# Recognition of a DUF2442 domain-containing protein by a minibinder

A methionine projects from a β-strand of the DUF2442 domain-containing protein of Cupriavidus, offering a flexible, nonpolar side chain to an approaching partner. Here that partner is a 67-residue minibinder.

Target sequence: MNEAITTQVMVFTNGRIAIQLWADEGPYARLNVNLPDEAFADDEIAINWDLDDSVLKSILDLNKFQETDRVVRSGHAVCAVWKVVCPEMLQEAAQLRKQIRRHTSRRTSMSKAAMH

Starting binder: PDFEIALARGPNPILYVYPDPDDPSAPLARIYRDENGRLQIEYAGRELTAAERARLEEIAERLLPAR

This is the structural model for those sequences.
Amino acid sequence: MNEAITTQVMVFTNGRIAIQLWADEGPYARLNVNLPDEAFADDEIAINWDLDDSVLKSILDLNKFQETDRVVRSGHAVCAVWKVVCPEMLQEAAQLRKQIRRHTSRRTSMSKAAMH
Amino acid sequence: PDFEIALARGPNPILYVYPDPDDPSAPLARIYRDENGRLQIEYAGRELTAAERARLEEIAERLLPAR
């Protein structure tokens, strides 16, 4: 019987959605990679090329994601692109993104002011 | 070295630190505030250098609200 995998929404510091996968014994792997030089919409994720197909199938069965026809390169690897289709996940990512933007902007402004 | 860092929401927000953006393995460290408001860094991987720790603490001070 396969181990249950759950998802946790996070955001990278550049604001892109990140999805941590959890197993019963702890963190399993991150579902997606950031690829900061590639253009992605807020609902697009580049899939970790190192995950087993059986794990990816289990995650797709959660009905929170949809496969797309897009692939992108990450060095020597090719990453499939999925869309996040779960509204709750997108809302949580948006809230986290606001938190990062507010705190990053405030610190940057404070640094500029201190340097006049 | 560049860390990939992600913020997770919850009753107690946590920063997850990944060692290599091209190797999306399990997090190297977790950073959160304890019950006294002090930053805690929980290691799961290699020991961080003093420079790395200082950088992570600076980021965490901005992204994890006090209290």

The methionine is target M10, and binder A6, A8, Y16 and Y18 gather around it. The binder's first strand forms backbone hydrogen bonds with target V11 and T13, while the loop after its second strand reaches toward target R30.

All structures and effects described here come from computation, and none from experiment. Each variant carries several replacements and is compared with the template, the best design up to that point.

## A6L, A8D and P27G

In the first strand, A6 touches target M10 and F12, and A8 touches M10. Binder P27, in the loop, rests against target Q20 and P27. The variant is predicted to weaken binding greatly. It has no reliable pose, so crowding or charge beside target M10 is only a possible cause.

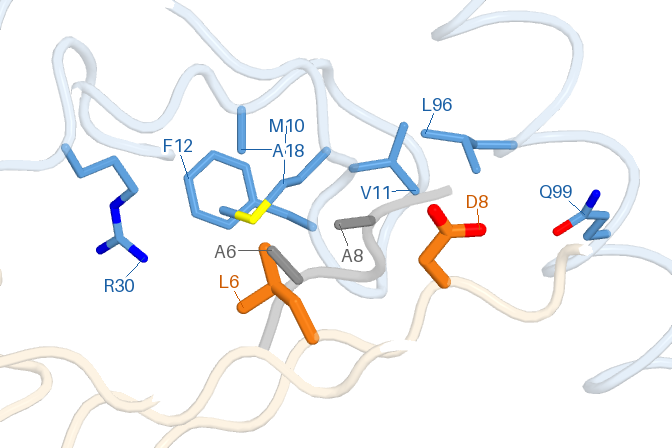
A6L and A8D beside target M10 and F12, with old side chains in gray, new ones in orange and target residues in blue. The close-ups each come from a single predicted structure, whose polar contacts are dashed; the text follows the consensus of the predictions, so the two can differ.

## A8G, P24L, S25G and L28I

A8 lies on target M10, loop residue P24 meets target R30, V33 and N48, and S25 grazes R30. L28, in the third strand, has no lasting contact. Predicted binding strengthens, and this variant becomes the template.

L24 and G25 now form backbone hydrogen bonds with target R30, as does binder P21, and the leucine lies against target V33, N48 and W49. Proline lacks an amide hydrogen and glycine permits unusual turns, so the new loop may fit the target backbone better, although no replacement is tested alone.

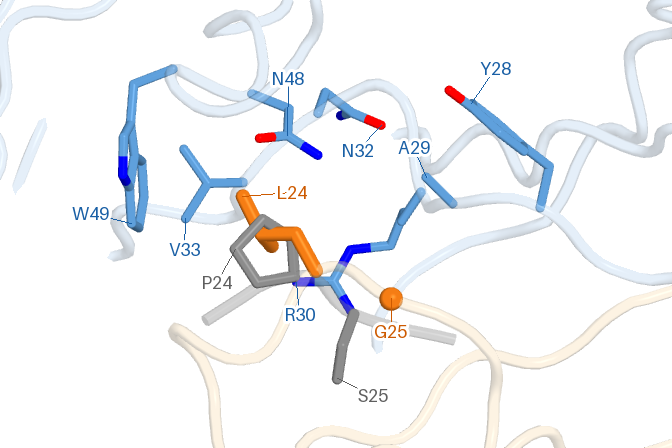
P24L and S25G with target R30, V33, N48 and W49.

## I5V, D23E, G25K and L63M

First-strand I5 pairs with target T13. In the loop, D23 grazes target R30 and G25 bonds to its backbone, while helix residue L63 skims target T13, Q99, H103 and T104. These replacements are predicted to weaken binding.

V5 keeps its pairing, E23 gains a backbone bond to target R30, and M63 meets target T13 and I100. However, K25 bonds to target A29 instead of R30, and binder E4 loses its hydrogen bond to target N34, suggesting a less favorable seating.

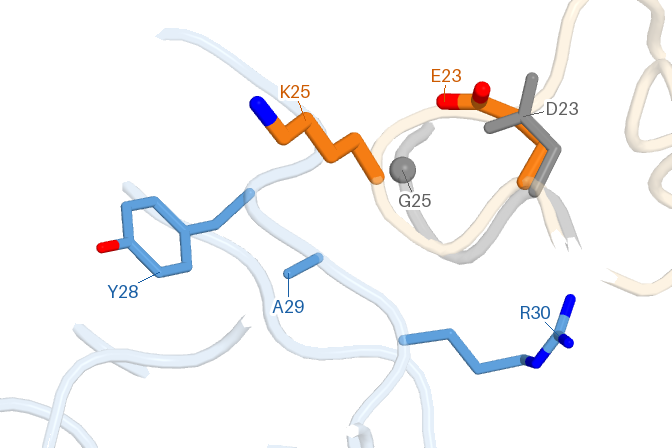
G25K and D23E with target Y28, A29 and R30.

## Y16W, Y18A and P65A

Both second-strand tyrosines cover target M10, with Y16 hydrogen-bonded to target Q8 and Y18 to target Q20. Near the binder's end, P65 touches target H103. Modelled binding weakens sharply. The binder shifts, none of the new residues holds a contact, and P21 and L24 lose their bonds to target R30. The tyrosines may therefore help position the loop.

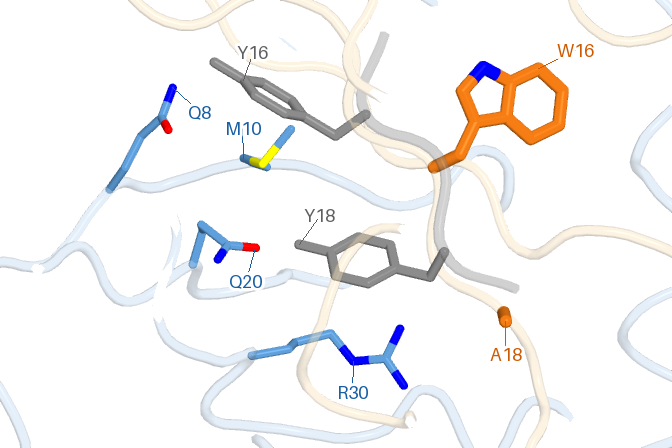
Y16W and Y18A with target Q8, M10, Q20 and R30.

## E4Y, A6L, L24D and G25D

First-strand E4 contacts target F12 and N34, A6 contacts target M10 and F12, and L24 and G25 hold the backbone of target R30. Much weaker binding is predicted, with no dependable pose. Extra bulk on the strand and charge near nonpolar target V33 are both plausible causes.

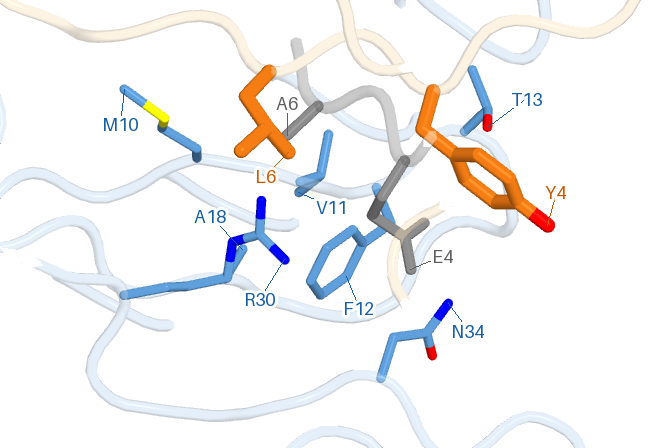
A6L and E4Y with target M10, F12 and N34.

## E4R, A6R and Y18W

E4 and A6 share target F12, while Y18 spans target M10, Q20 and R30. The combination is predicted to weaken binding severely. The binder cannot be placed reliably, but larger side chains could crowd the sheet, and the arginines could repel target R30.

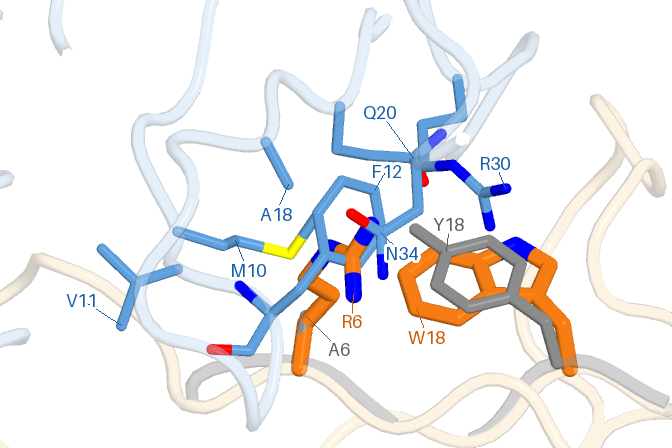
Y18W and A6R, laid onto the template's pose, with target M10, F12, Q20 and R30.

## I5V, A6L, Y18N and G25S

I5 pairs with target T13, A6 and Y18 flank target M10, and G25 bonds to target R30. Computed binding is far weaker than the template's.

V5 keeps its contacts, and L6 reaches target A18 as well as M10 and F12. N18, however, gives up target M10 and Q20, and neither S25 nor binder P21 bonds to target R30. Leucine can thus be accommodated at position 6, though perhaps at a cost elsewhere; losing the tyrosine could equally explain the result.

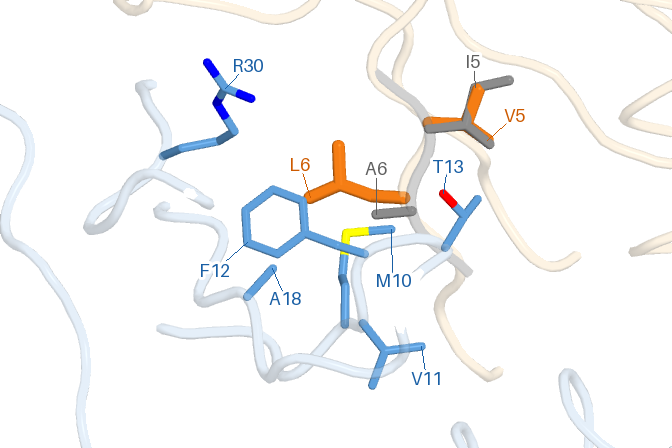
A6L and I5V with target M10, F12, T13 and A18.

## A6W, L7G, Y16F and L24V

A6 and Y16 touch target M10, and L24 touches target V33, N48 and W49. First-strand L7 pairs with target V11 and leans on target helix residues L96, Q99 and I100. The variant is expected to weaken binding greatly. No trustworthy pose emerges, possibly because the strand gains bulk against the sheet while losing its hold on the helix.

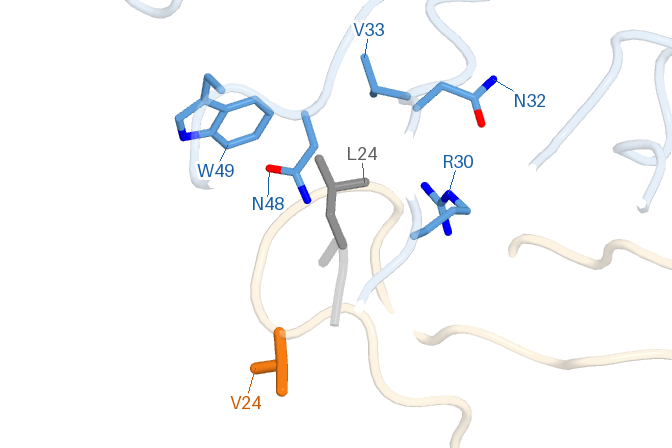
L24V, laid onto the template's pose, with target V33, N48 and W49.

## R9I, Y16E and P21T

First-strand R9 brushes the target around V9 and E92, Y16 contacts target Q8 and M10, and P21 bonds to target R30. Predicted binding falls steeply, and the pose is uncertain. Glutamate is probably a poor substitute for an aromatic ring against methionine.

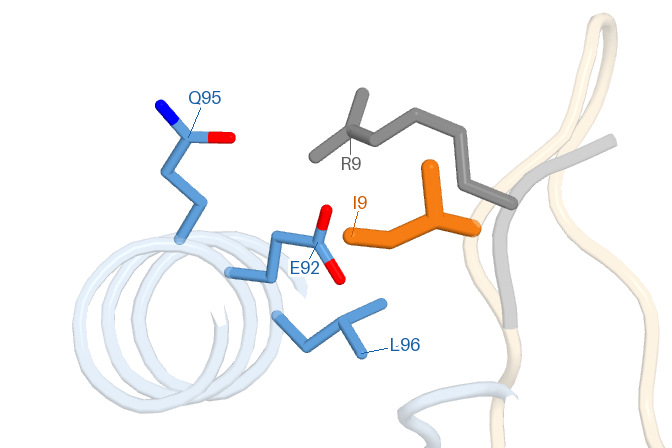
R9I with target E92, Q95 and L96.

## D2E, I5V, P13R and G37N

I5 pairs with target T13, and second-strand P13 grazes target Q99. Neither D2, near the amino terminus, nor fourth-strand G37 holds a contact. A large weakening of binding is predicted. The contacts are essentially unchanged and do not explain it, although proline and glycine often serve a binder's own fold.

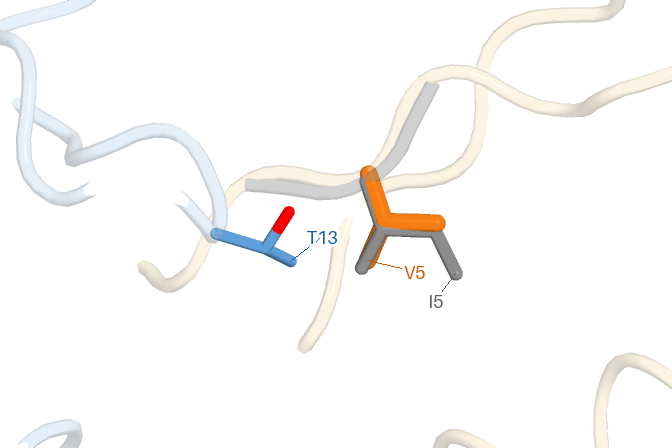
I5V with target T13.

## D20G, D22R and A66P

Of these loop residues, only D22 keeps in touch with the target, at W49. The replacements are predicted to strengthen binding, and all three pass into the template.

R22 still lies on target W49 and adds hydrogen bonds to target S74, including its backbone. Arginine can stretch along an aromatic ring while donating hydrogen bonds beyond it. That is a likely source of the gain, though G20 and P66, which make no lasting contact, may contribute indirectly.

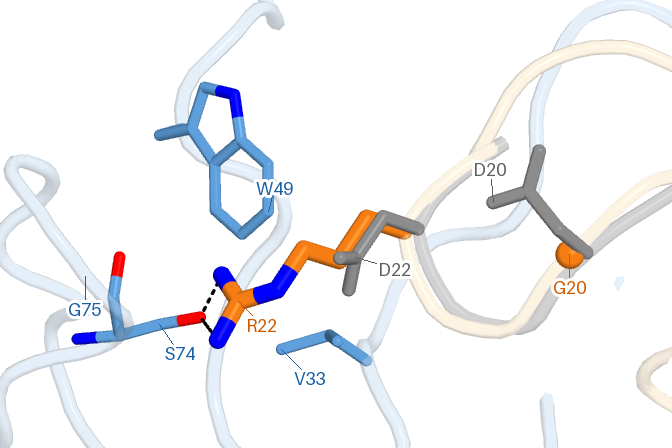
D22R and D20G with target V33, W49, S74 and G75.

## A6E, L7I and L63F

A6 faces target M10 and F12, L7 faces the target helix, and L63 now has a backbone bond to target Q99. Binding is computed to weaken drastically, leaving no credible pose. A carboxylate on the nonpolar patch is one suspect, and the altered shapes beside the helix are another.

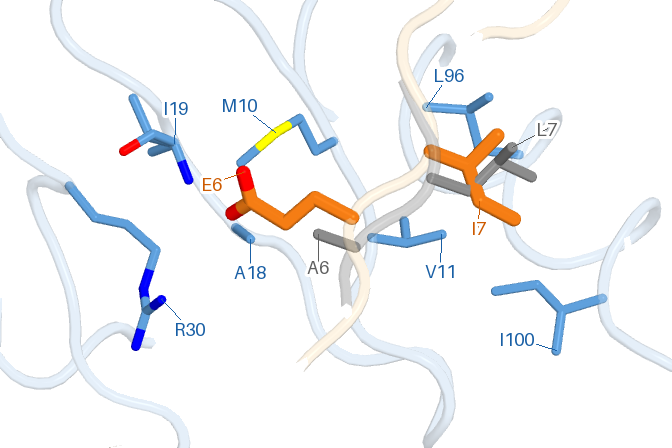
A6E and L7I, laid onto the template's pose, with target M10, V11, L96 and I100.

## I5S, R9S, Y18E and R22A

I5 rests on target T13, R9 skims target E92, Y18 covers target M10 and R30, and R22 links target W49 and S74. This set is predicted to weaken binding substantially. Its pose is unresolved, but every replacement shortens a side chain, which probably removes packing across the site.

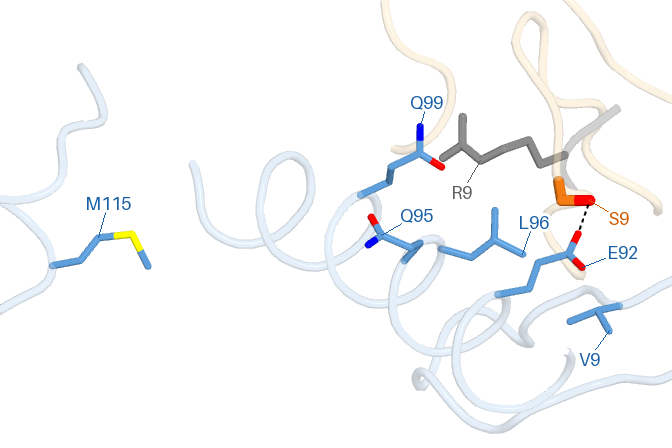
R9S with target V9, E92 and L96.

## L7N, R22Q, D23N and P65G

L7 contacts target L96, Q99 and I100, and R22 contacts target W49 and S74. D23 grazes target R30, while P65 has no stable partner in this template. The prediction is for much weaker binding.

N7 preserves the pairing with target V11 but retains only I100 on the helix, and Q22 loses the bond to the backbone of target S74. Strand pairing alone seems unable to make up for lost side-chain contacts.

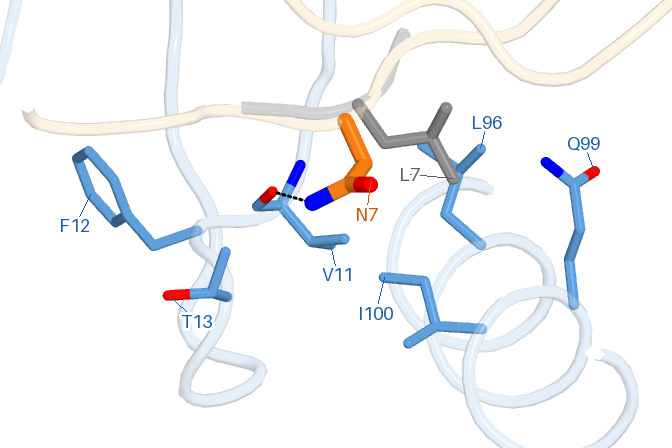
L7N with target V11, L96, Q99 and I100.

## L7V, R9W, Y18F and R22T

L7 sits against the target helix, which R9 only brushes. Y18 bonds to target Q20, and R22 engages target W49 and S74. Modelled binding weakens greatly.

W9 settles on target E92 and L96, but V7 no longer reaches target L96 or Q99, F18 lacks the hydroxyl for target Q20, and T22 leaves target W49. These losses apparently outweigh the new packing.

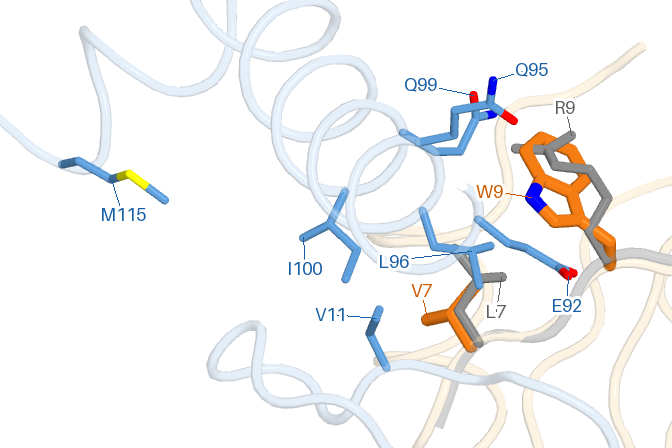
L7V and R9W with target E92, L96, Q99 and I100.

## I5V, G10D and I14T

I5 pairs with target T13, whereas loop residue G10 and second-strand I14 have no persistent contacts. Stronger binding is predicted, and the variant takes over as template.

Contacts at the replaced positions stay the same, but binder R9 gains a backbone bond to target Q8, and binder P13 settles onto target Q99. D10 and T14 may act by adjusting these neighbors. I5V also occurs in variants with weaker predicted binding, so its own effect is unclear.

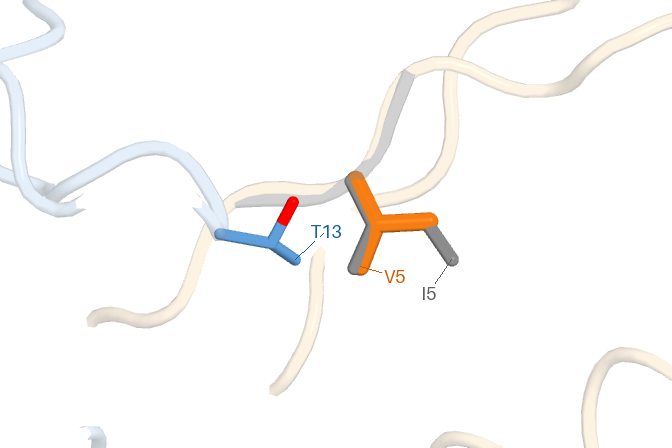
I5V beside target T13.

## R9W, P21V and P27D

R9 now bonds to target Q8, touches target L96 and forms a salt bridge with target E92. P21 bonds to target R30, and binder P27 meets target Q20 and P27. The variant is predicted to weaken binding markedly.

W9 lies along the target helix but cannot form the salt bridge. V21 and D27 make only glancing contacts, and binder G25 loses its bond to target R30. A new contact between binder R30 and target W22 seems insufficient compensation.

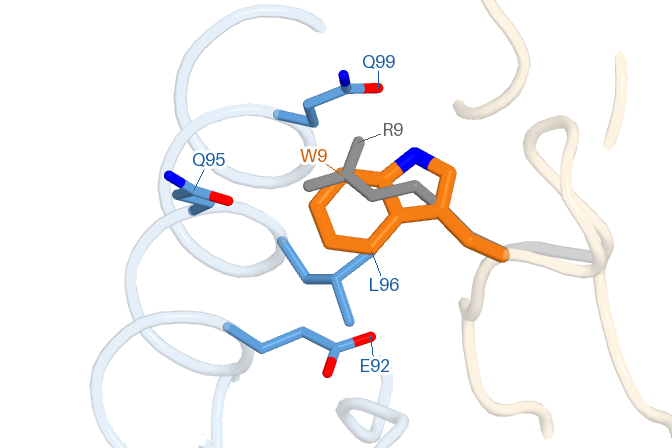
R9W with target E92, Q95, L96 and Q99.

## D2E, F3P and P19G

None of these loop residues maintains a target contact. Predicted binding is essentially unchanged, and the template is retained. The new residues also stay clear of the target. Binder E4 gains a salt bridge to target R30, which may offset V5 leaving target T13 and P65 leaving target H103.

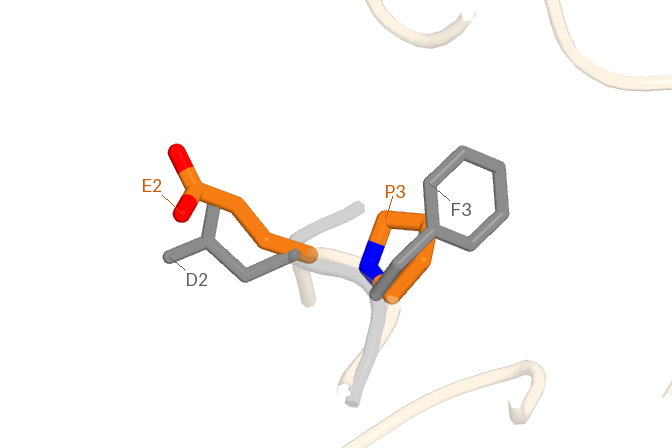
D2E and F3P, with no target residue close enough to be drawn.

## The resulting design

The best design combines A8G, P24L, S25G and L28I with D20G, D22R and A66P, followed by I5V, G10D and I14T. It is predicted to bind far more strongly than the starting binder, through a confidently modelled interface.

Final sequence: PDFEVALGRDPNPTLYVYPGPRDLGAPIARIYRDENGRLQIEYAGRELTAAERARLEEIAERLLPPR

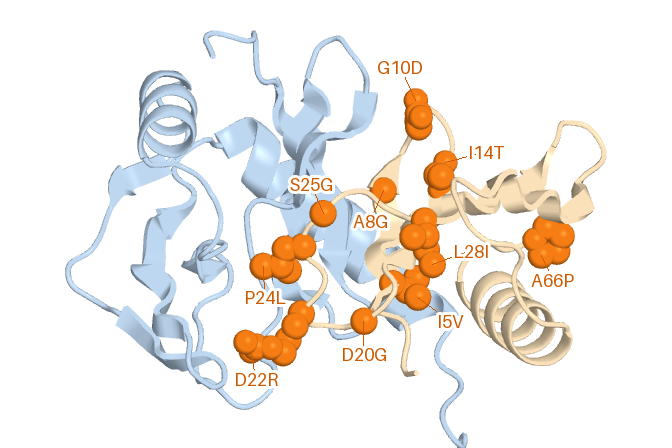
The final complex, with the target in pale blue, the binder in pale orange and side chains that differ from the start as orange spheres.

## What the target wants from a binder

Because replacements come in groups, preferences at single positions remain inferences. The predictions favor a binder strand paired with target V11 and T13, with a small alanine at position 6 against target M10 and F12 and a leucine at 7 reaching the target helix. On either side, glutamate at 4 bonds to target N34 and arginine at 9 complements target E92. Tyrosines at 16 and 18 supply both aromatic surface and hydrogen bonds to target Q8 and Q20.

In the loop, the predictions favor P21, L24 and G25 for backbone bonds to target R30, with the leucine covering target V33 and W49. Arginine at 22 bridges target W49 and S74, and proline at 27 rests on target Q20 and P27.

The changes to avoid are those that recur in variants with much weaker predicted binding: bulk or charge at position 6, shorter, β-branched or polar residues at 7, and the loss of either interface tyrosine or of the arginines at 9 and 22.